A leucine on an open strand edge marked this site on the DUF4262 domain-containing protein from Arenimonas. The second strand of a 70-residue minibinder paired with that edge, and its first helix lay against the same leucine.

Target sequence: MALNADQERVLADIRKYGCHVIQVLAEGDLPPYAYSIGISRTSDSPDVCVFGLPADKSHRLLHHYNKRVREGERFESGQVLQGFIKGMDCVLRPVHESQLREHFGWNLWLHDGRPFPMLQLVYPTNEGIWPWSEMASDWLRRWQPLLEQPAYTD

Starting binder: MPLRVIIVRDGDRYRLELSFSYEEMEANSERLSELSELVLRKGSMTAEEFIEILRERGFEVEEVEARRFR

Computed backbone of the complex, before any changes:
Amino acid sequence: MALNADQERVLADIRKYGCHVIQVLAEGDLPPYAYSIGISRTSDSPDVCVFGLPADKSHRLLHHYNKRVREGERFESGQVLQGFIKGMDCVLRPVHESQLREHFGWNLWLHDGRPFPMLQLVYPTNEGIWPWSEMASDWLRRWQPLLEQPAYTD
Amino acid sequence: MPLRVIIVRDGDRYRLELSFSYEEMEANSERLSELSELVLRKGSMTAEEFIEILRERGFEVEEVEARRFR
């Protein structure tokens, strides 16, 4: 099957830089997010996503992750990271398999519809409140949804 | 290099995807700010109306269906 122009651009970026980044803009109550494509292929490391940040910050953050894994660094779920967001630590969390289809369609395409590893970069508010905290507002929980939770309830 | 905007349709709703190469992000910060303002002000505008505005402002726009990747 022939590739369309967008698919060719994505593959060219992966070839040239080791990944491509997709930004999904906010819409109503839906938070913005960004995710990488191709890191699992080029560096044998999970791709990464982040929620709630402006597009320029998300883009730089995901390319920073890509640069570090291309230089040989390996990250695991639960790891606390420094140097990603100015002035704060971040934490990488796993993404539940049930979240992949809804959020990461370009990765589904690249992986022929098979599951793929993904990590979510999670960060606190300026007041140090994490989305999993009992102190987290409803807005914070919506704006940084924790994808380690399954996409559904019973 | 023009910014490429993808309108992802899901029934009567749509979302915007940006697909930036590394070089495009570095070159296009002002265009991103402009796009962010347009998105903020679009309200209940239909996809067709918003696409026209984006194209008038020099964005490359393509429409896709949400289920394009199966």
């Amino acid at each position: 099957m022939a590739l369309n122009a967008d698919q060719e651009r994505v593959l060219a970026d992966i070839r040239k830089y080791g990944c491509h980044v997709i930004q999904v803009l906010a819409e109503g109550d839906l938070p913005p997010y960004a995710y990488s494509i191709g890191i699992s292929r080029t560096s044998d490391s999970p791709d990464v996503c982040v929620f709630g940040l402006p597009a320029d910050k998300s883009h730089r953050l995901l390319h920073h992750y890509n640069k570090r894994v291309r230089e040989g660094e390996r990250f695991e779920s639960g790891q606390v990271l420094q140097g990603f967001i100015k002035g704060m630590d971040c934490v990488l969390r796993p993404v539940h398999e049930s979240q992949l289809r809804e959020h990461f369609g370009w990765n589904l395409w690249l992986h022929d519809g098979r599951p793929f590893p993904m990590l979510q970069l999670v960060y606190p508010t300026n007041e140090g409140i994490w989305p999993w905290s009992e102190m987290a507002s409803d807005w914070l929980r919506r704006w940084q949804p924790l994808l380690e939770q399954p996409a559904y309830t019973d | 290099m023009p910014l490429r905007v993808i309108i992802v349709r899901d029934g009567d709703r749509y979302r915007l995807e940006l697909s930036f190469s590394y070089e495009e992000m570095e070159a296009n910060s002002e265009r991103l700010s402009e796009l962010s303002e347009l998105v903020l002000r679009k309200g209940s505008m239909t996809a067709e109306e918003f696409i026209e505005i984006l194209r008038e402002r020099g964005f490359e726009v393509e429409e896709v269906e949400a289920r394009r990747f199966r």

All structures and outcomes here were computed, and none was measured. Each design was made from the baseline, the best binder up to that point.

As a variant of the starting binder, Tyr14Asn + Glu17Phe + Arg68Ile was predicted to bind more weakly. Phe17 lay against target Ile22 and Val24 but could not supply the glutamate's hydrogen bond to target Trp106. That loss may have mattered, though the other replacements, both at the fringe of the interface, were not tested separately.

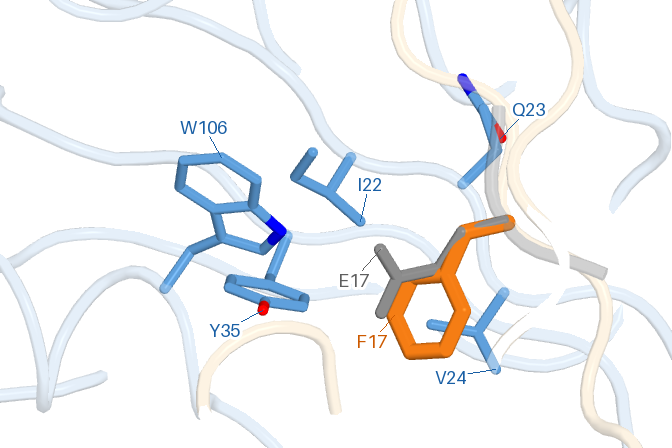
Glu17Phe, with the old side chain gray, the new one orange, and target Ile22, Gln23, Val24, Tyr35 and Trp106 blue. In every panel, a dashed line is a polar contact in that particular model; the description keeps to bonds found in a majority of the models.

With Ser21Asn + Lys42His, the modelled hold on the target was looser. Asn21 reached target Tyr17 and His59, but His42 gave up the lysine's salt bridge to target Glu27. A shorter, mostly uncharged histidine was probably a poor partner for that acid.

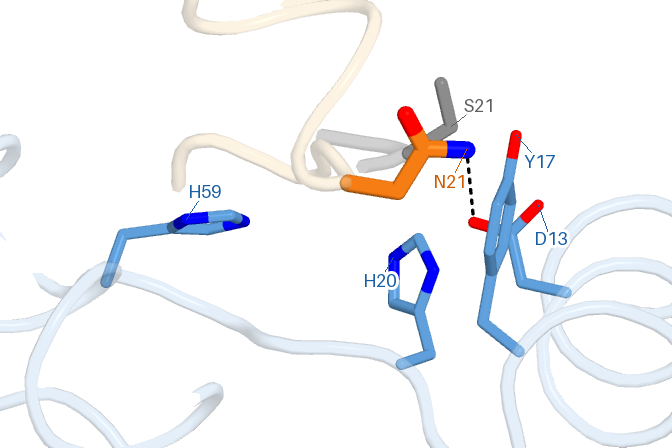
Ser21Asn among target Asp13, Tyr17, His20 and His59.

Calculations indicated that Met1Pro + Leu16Val + Tyr22Arg strongly disfavored complex formation. Arg22 kept the tyrosine's neighbors, and position 1 stayed clear of the target. The losses lay along the paired strand: Val16 lacked the backbone hydrogen bond to target Leu25, and binder Arg15 came away from target Val24, Leu25 and Leu30.

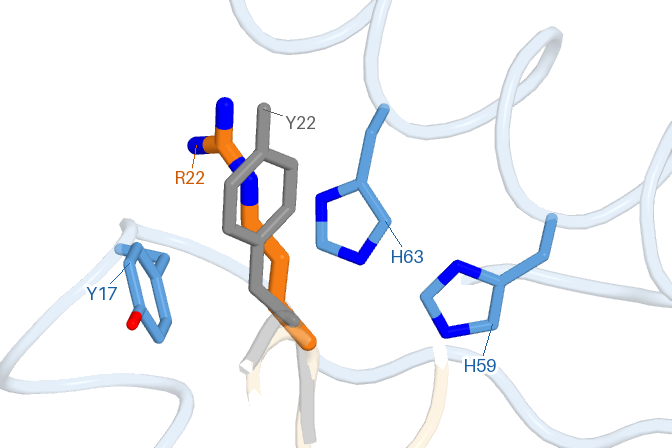
Tyr22Arg beside target Tyr17, His59 and His63.

Ser21Arg + Tyr22Glu sent predicted binding sharply downward. Arg21 formed a salt bridge with target Asp13, while Glu22 hydrogen-bonded to target His63 but left Tyr17. Binder Arg15 again lost contacts, suggesting that the new polar pairs came at the cost of a shifted fit.

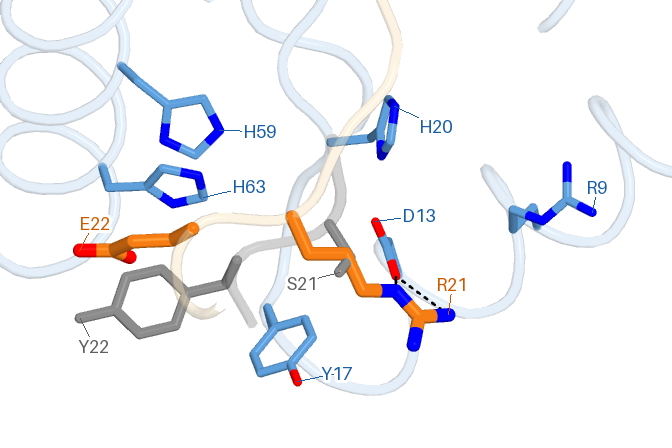
Tyr22Glu and Ser21Arg near target Asp13, Tyr17, His59 and His63.

Glu23Lys + Arg68Pro was expected to be a weaker binder than the baseline. Glu23 had made a salt bridge with target Lys16 and a hydrogen bond with Tyr17. Lysine lost both and set positive charges side by side, a plausible penalty, although Pro68 also dropped a glancing contact with target Trp106.

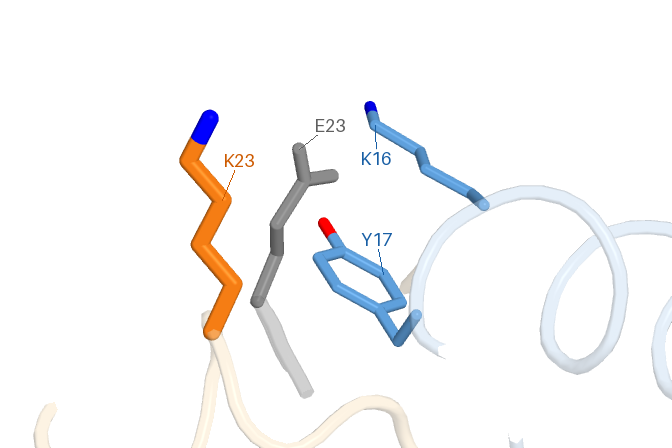
Glu23Lys next to target Lys16 and Tyr17.

Leu18Ala + Met25Leu tightened the computed hold and became the baseline. Ala18, in the pairing strand, kept the backbone hydrogen bond to target Gln23 while withdrawing from target Leu25. In the helix, the binder's new Leu25 added target Arg60 to the methionine's contacts with Asp56 and His59. Binder Glu26 also paired with that arginine, and binder Ser21 hydrogen-bonded to target Asp13.

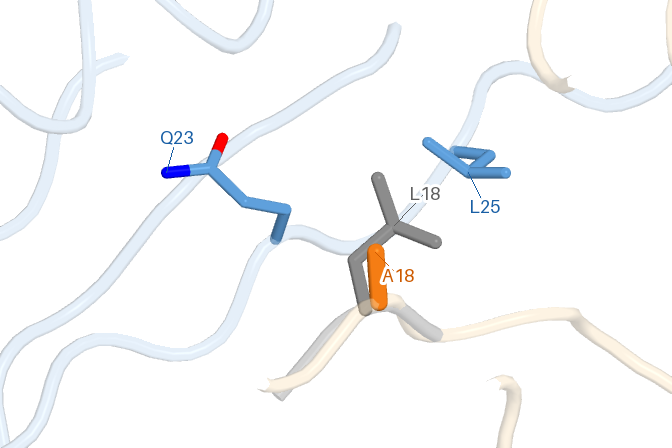
Leu18Ala opposite target Gln23 and Leu25.

By calculation, Glu62Ser favored complex formation, and it was carried forward. The glutamate, on the binder's third strand, had sat close to target Asp6. Serine exchanged that repulsion for a hydrogen bond, the likely source of the gain. The backbones of binder Pro2 and Ser19 also engaged target Arg9.

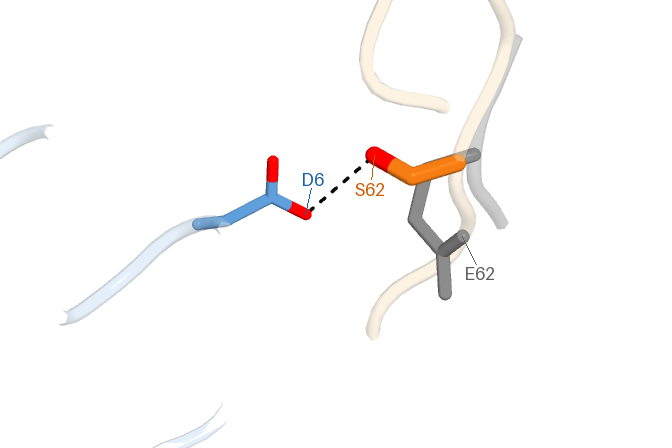
Glu62Ser beside target Asp6.

For Tyr14Val + Arg15Pro, predicted binding fell steeply. The binder could not be placed reliably, so no new contacts could be read. Tyr14 had only grazed the target, whereas Arg15 had rested on target Val24 and Leu30, bonded to the backbone of Leu25 and Pro31, and paired with Glu27. Proline presumably removed that network and distorted the strand.

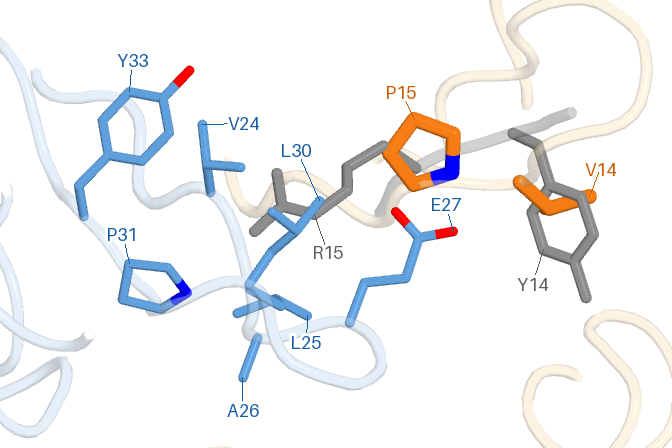
Arg15Pro and Tyr14Val with target Val24, Leu25, Glu27, Leu30 and Pro31.

Ala18Leu gave a far weaker predicted binder. The restored leucine pressed against target Gln23 and Leu25, while binder Arg15 lost its contacts with target Val24 and the Leu25 backbone. This reversal isolated the value of alanine in this baseline: a small side chain probably let the strands settle together better.

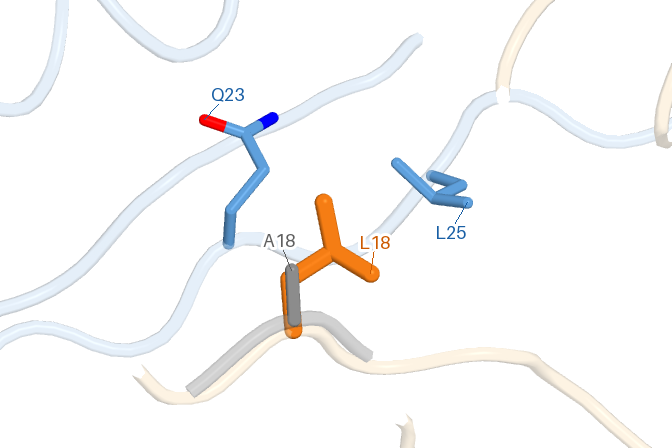
Ala18Leu opposite target Gln23 and Leu25.

After Leu16Ile + Phe69Arg, the modelled hold was about the same, and the baseline stood. Ile16 preserved the backbone pairing with target Leu25 and leaned on that residue. Arg69, in the binder's tail, stayed on target Gly105 but left Trp106, so any gains and losses were either small or offsetting.

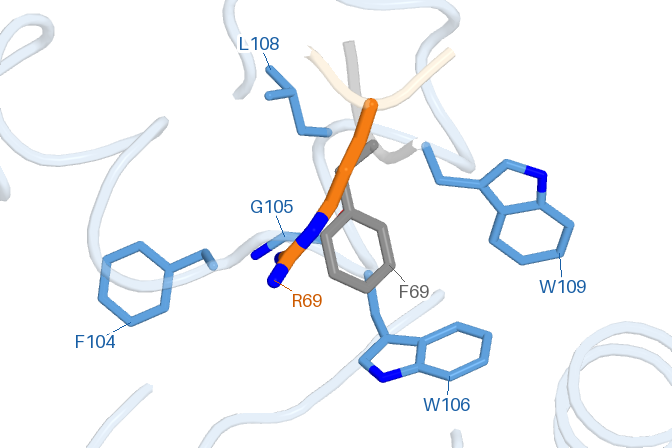
Phe69Arg near target Gly105, Trp106 and Trp109.

The calculations showed Phe20Val + Ser29Val + Ser36Gln favoring the complex, and this design became the baseline. Val20 only brushed target His59, where the phenylalanine had rested. Along the helix, serines that had contributed little gave way to real contacts: Val29 met target Asp56, and Gln36 lay over target Leu25 and Ala26, hydrogen-bonding to the latter's backbone. A better seated helix may explain the gain, though no single replacement could be credited.

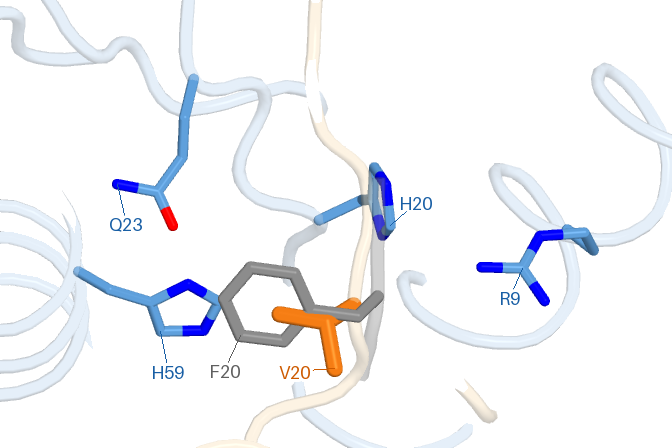
Phe20Val among target Arg9, His20, Gln23 and His59.

Tyr22Pro + Arg70Asp moved predicted binding downward. At the start of the helix, Pro22 traded target His63 for Asp13, Tyr17, Cys19 and a backbone hydrogen bond with His59. Asp70 gained a salt bridge to target Arg101. However, binder Arg15 and Glu17 both lost contacts, hinting that the local rearrangement disturbed the strand.

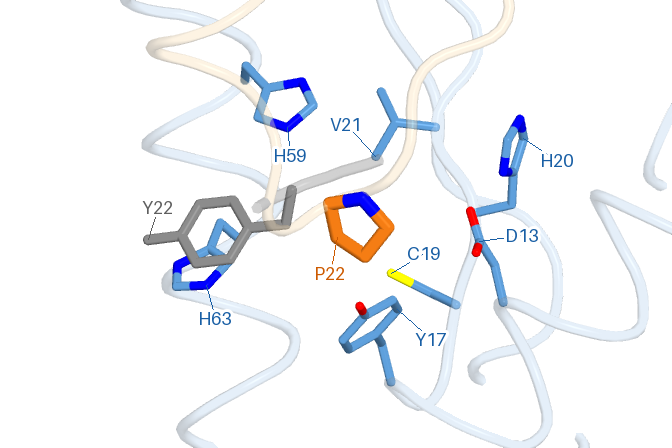
Tyr22Pro with target Asp13, Tyr17, Cys19, His59 and His63.

Met1Ser was predicted to be about as effective a binder as the baseline and was not kept. Serine lost the methionine's contact with target Arg9, which suggested that this terminal contact was dispensable.

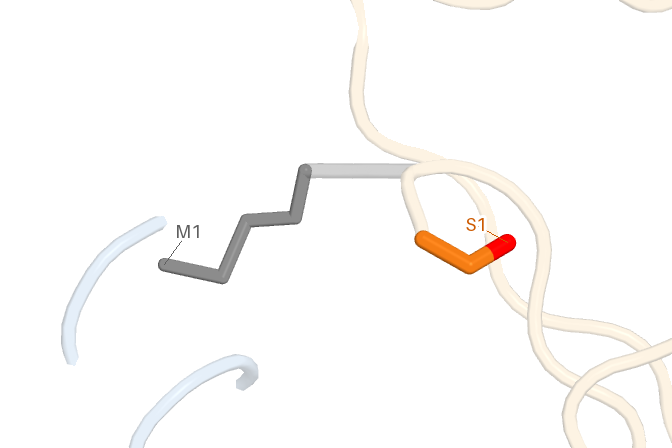
Met1Ser, with the old binder laid onto the new pose and no target residue near enough to draw.

Leu16Val + Ser33Lys left the computed hold neither clearly tighter nor looser, and the baseline stayed. Lys33, like the serine, made no lasting contact. This time Val16 retained its backbone bond to target Leu25, so valine did not necessarily break the pairing. Binder Arg15 lost its links to target Leu25 and Leu30, showing that those losses did not always bring a penalty.

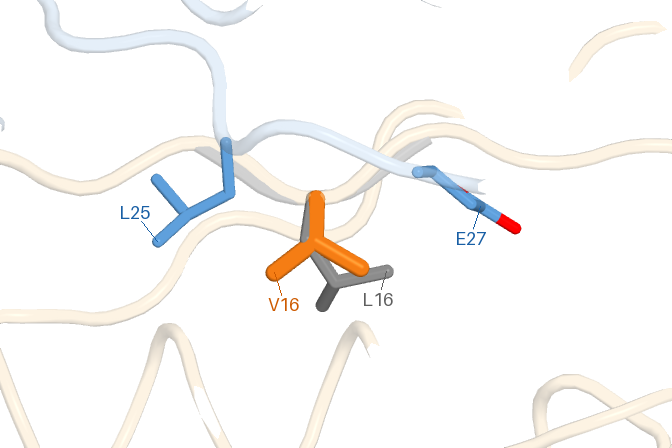
Leu16Val beside target Leu25 and Glu27.

In the calculations, Tyr22Pro + Val39Met heavily disfavored complex formation. Pro22 again left target His63, with the same losses at binder Arg15 and Glu17. Met39 touched target Leu25 and Glu27 just as valine had, so the contacts did not explain why this drop was larger.

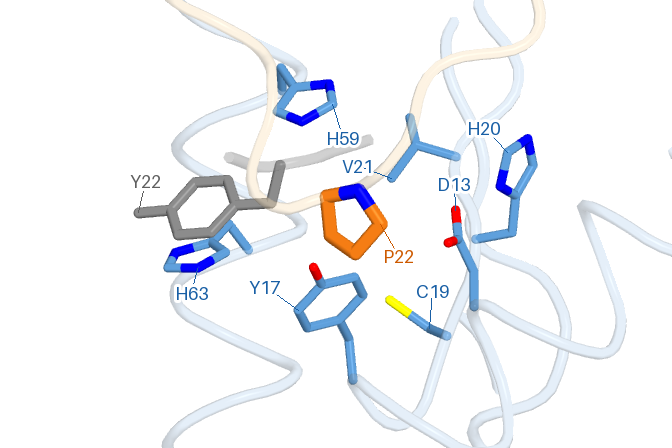
Tyr22Pro amid target Asp13, Tyr17, Cys19, His20, Val21, His59 and His63.

With Ile6Val + Leu32Ile + Phe69Ala, expected binding went far downward. Shortening positions 6 and 69 took both off target Trp106. Ile32 still met target Ala55, but binder Gln36 and Val39 slipped from target Leu25. Losing nonpolar cover in both regions at once probably accounted for the decline.

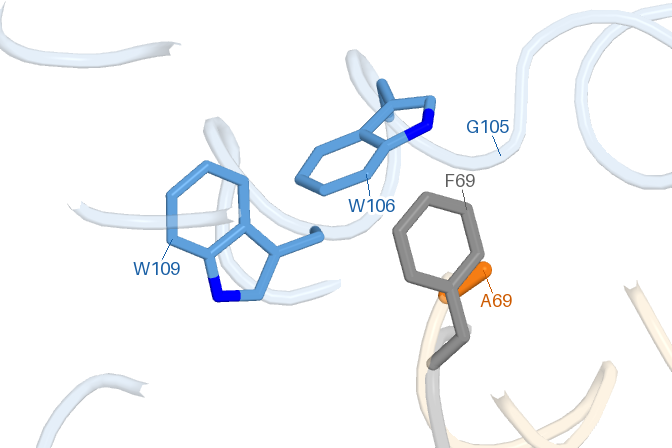
Phe69Ala near target Gly105, Trp106 and Trp109.

Arg70Asp alone was modelled as a roughly equal binder and was not adopted. It formed the salt bridge to target Arg101, while binder Phe69 moved from target Gly105 and Trp106 to Asp112 and Gly113. This neutral result pointed to proline as the liability in Tyr22Pro + Arg70Asp.

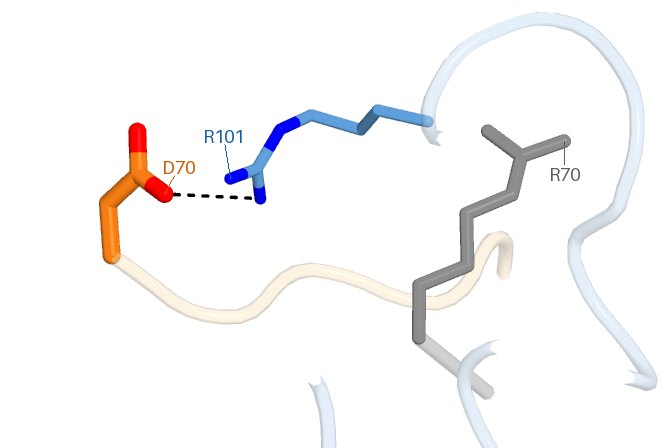
Arg70Asp and target Arg101, with the old binder laid onto the new pose.

Met1Gln + Ala18Tyr + Ser19Asp made the predicted hold much looser. Gln1 left target Arg9, while Asp19 formed a salt bridge with it and kept the serine's hydrogen bond to target His20. Tyr18 pressed on target Gln23 and Leu25 as leucine had, and binder Arg15 again lost contacts. Bulk at position 18 was the likeliest cause, though it was not isolated here.

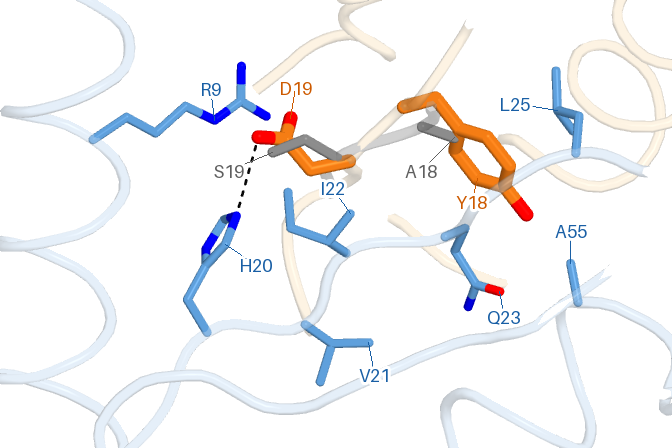
Ser19Asp and Ala18Tyr with target Arg9, His20, Gln23 and Leu25.

The best design overall carried Leu18Ala + Phe20Val + Met25Leu + Ser29Val + Ser36Gln + Glu62Ser. It was predicted to bind far better than the start, with a confidently modelled interface.

Final binder: MPLRVIIVRDGDRYRLEASVSYEELEANVERLSELQELVLRKGSMTAEEFIEILRERGFEVSEVEARRFR

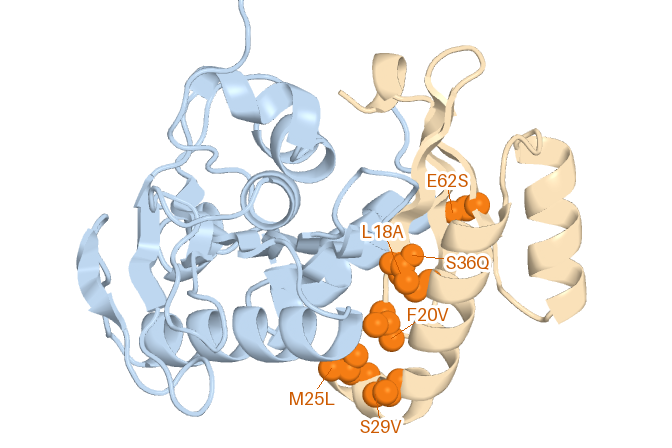
The final complex, with the target pale blue, the binder pale orange and side chains that differ from the start as orange spheres.

The predictions favored a binder whose backbone at positions 16 and 18 paired with target Leu25 and Gln23. Position 16 accepted leucine, isoleucine or valine, whereas position 18 did best with alanine. Around them, the best design kept Arg15 against the target loop, Glu17 bonded to target Trp106, and Ser19 to target Arg9 and His20. Opposite target Asp6, a neutral hydrogen-bonding side chain at position 62 was preferred to an acid.

Along the helix, the favored designs kept Tyr22 on target His63, Glu23 by target Lys16 and Lys42 by target Glu27. Aliphatic side chains at binder positions 25 and 29 and glutamine at 36 came with predicted gains, though only in combinations. Positions 1 and 70 were tolerant. The predictions argued against bulk at 18 and, less directly, against proline at 15 or 22, charge at 22, lysine at 23, and trimming positions 6 and 69 together. An added salt bridge was not in itself enough to improve predicted binding.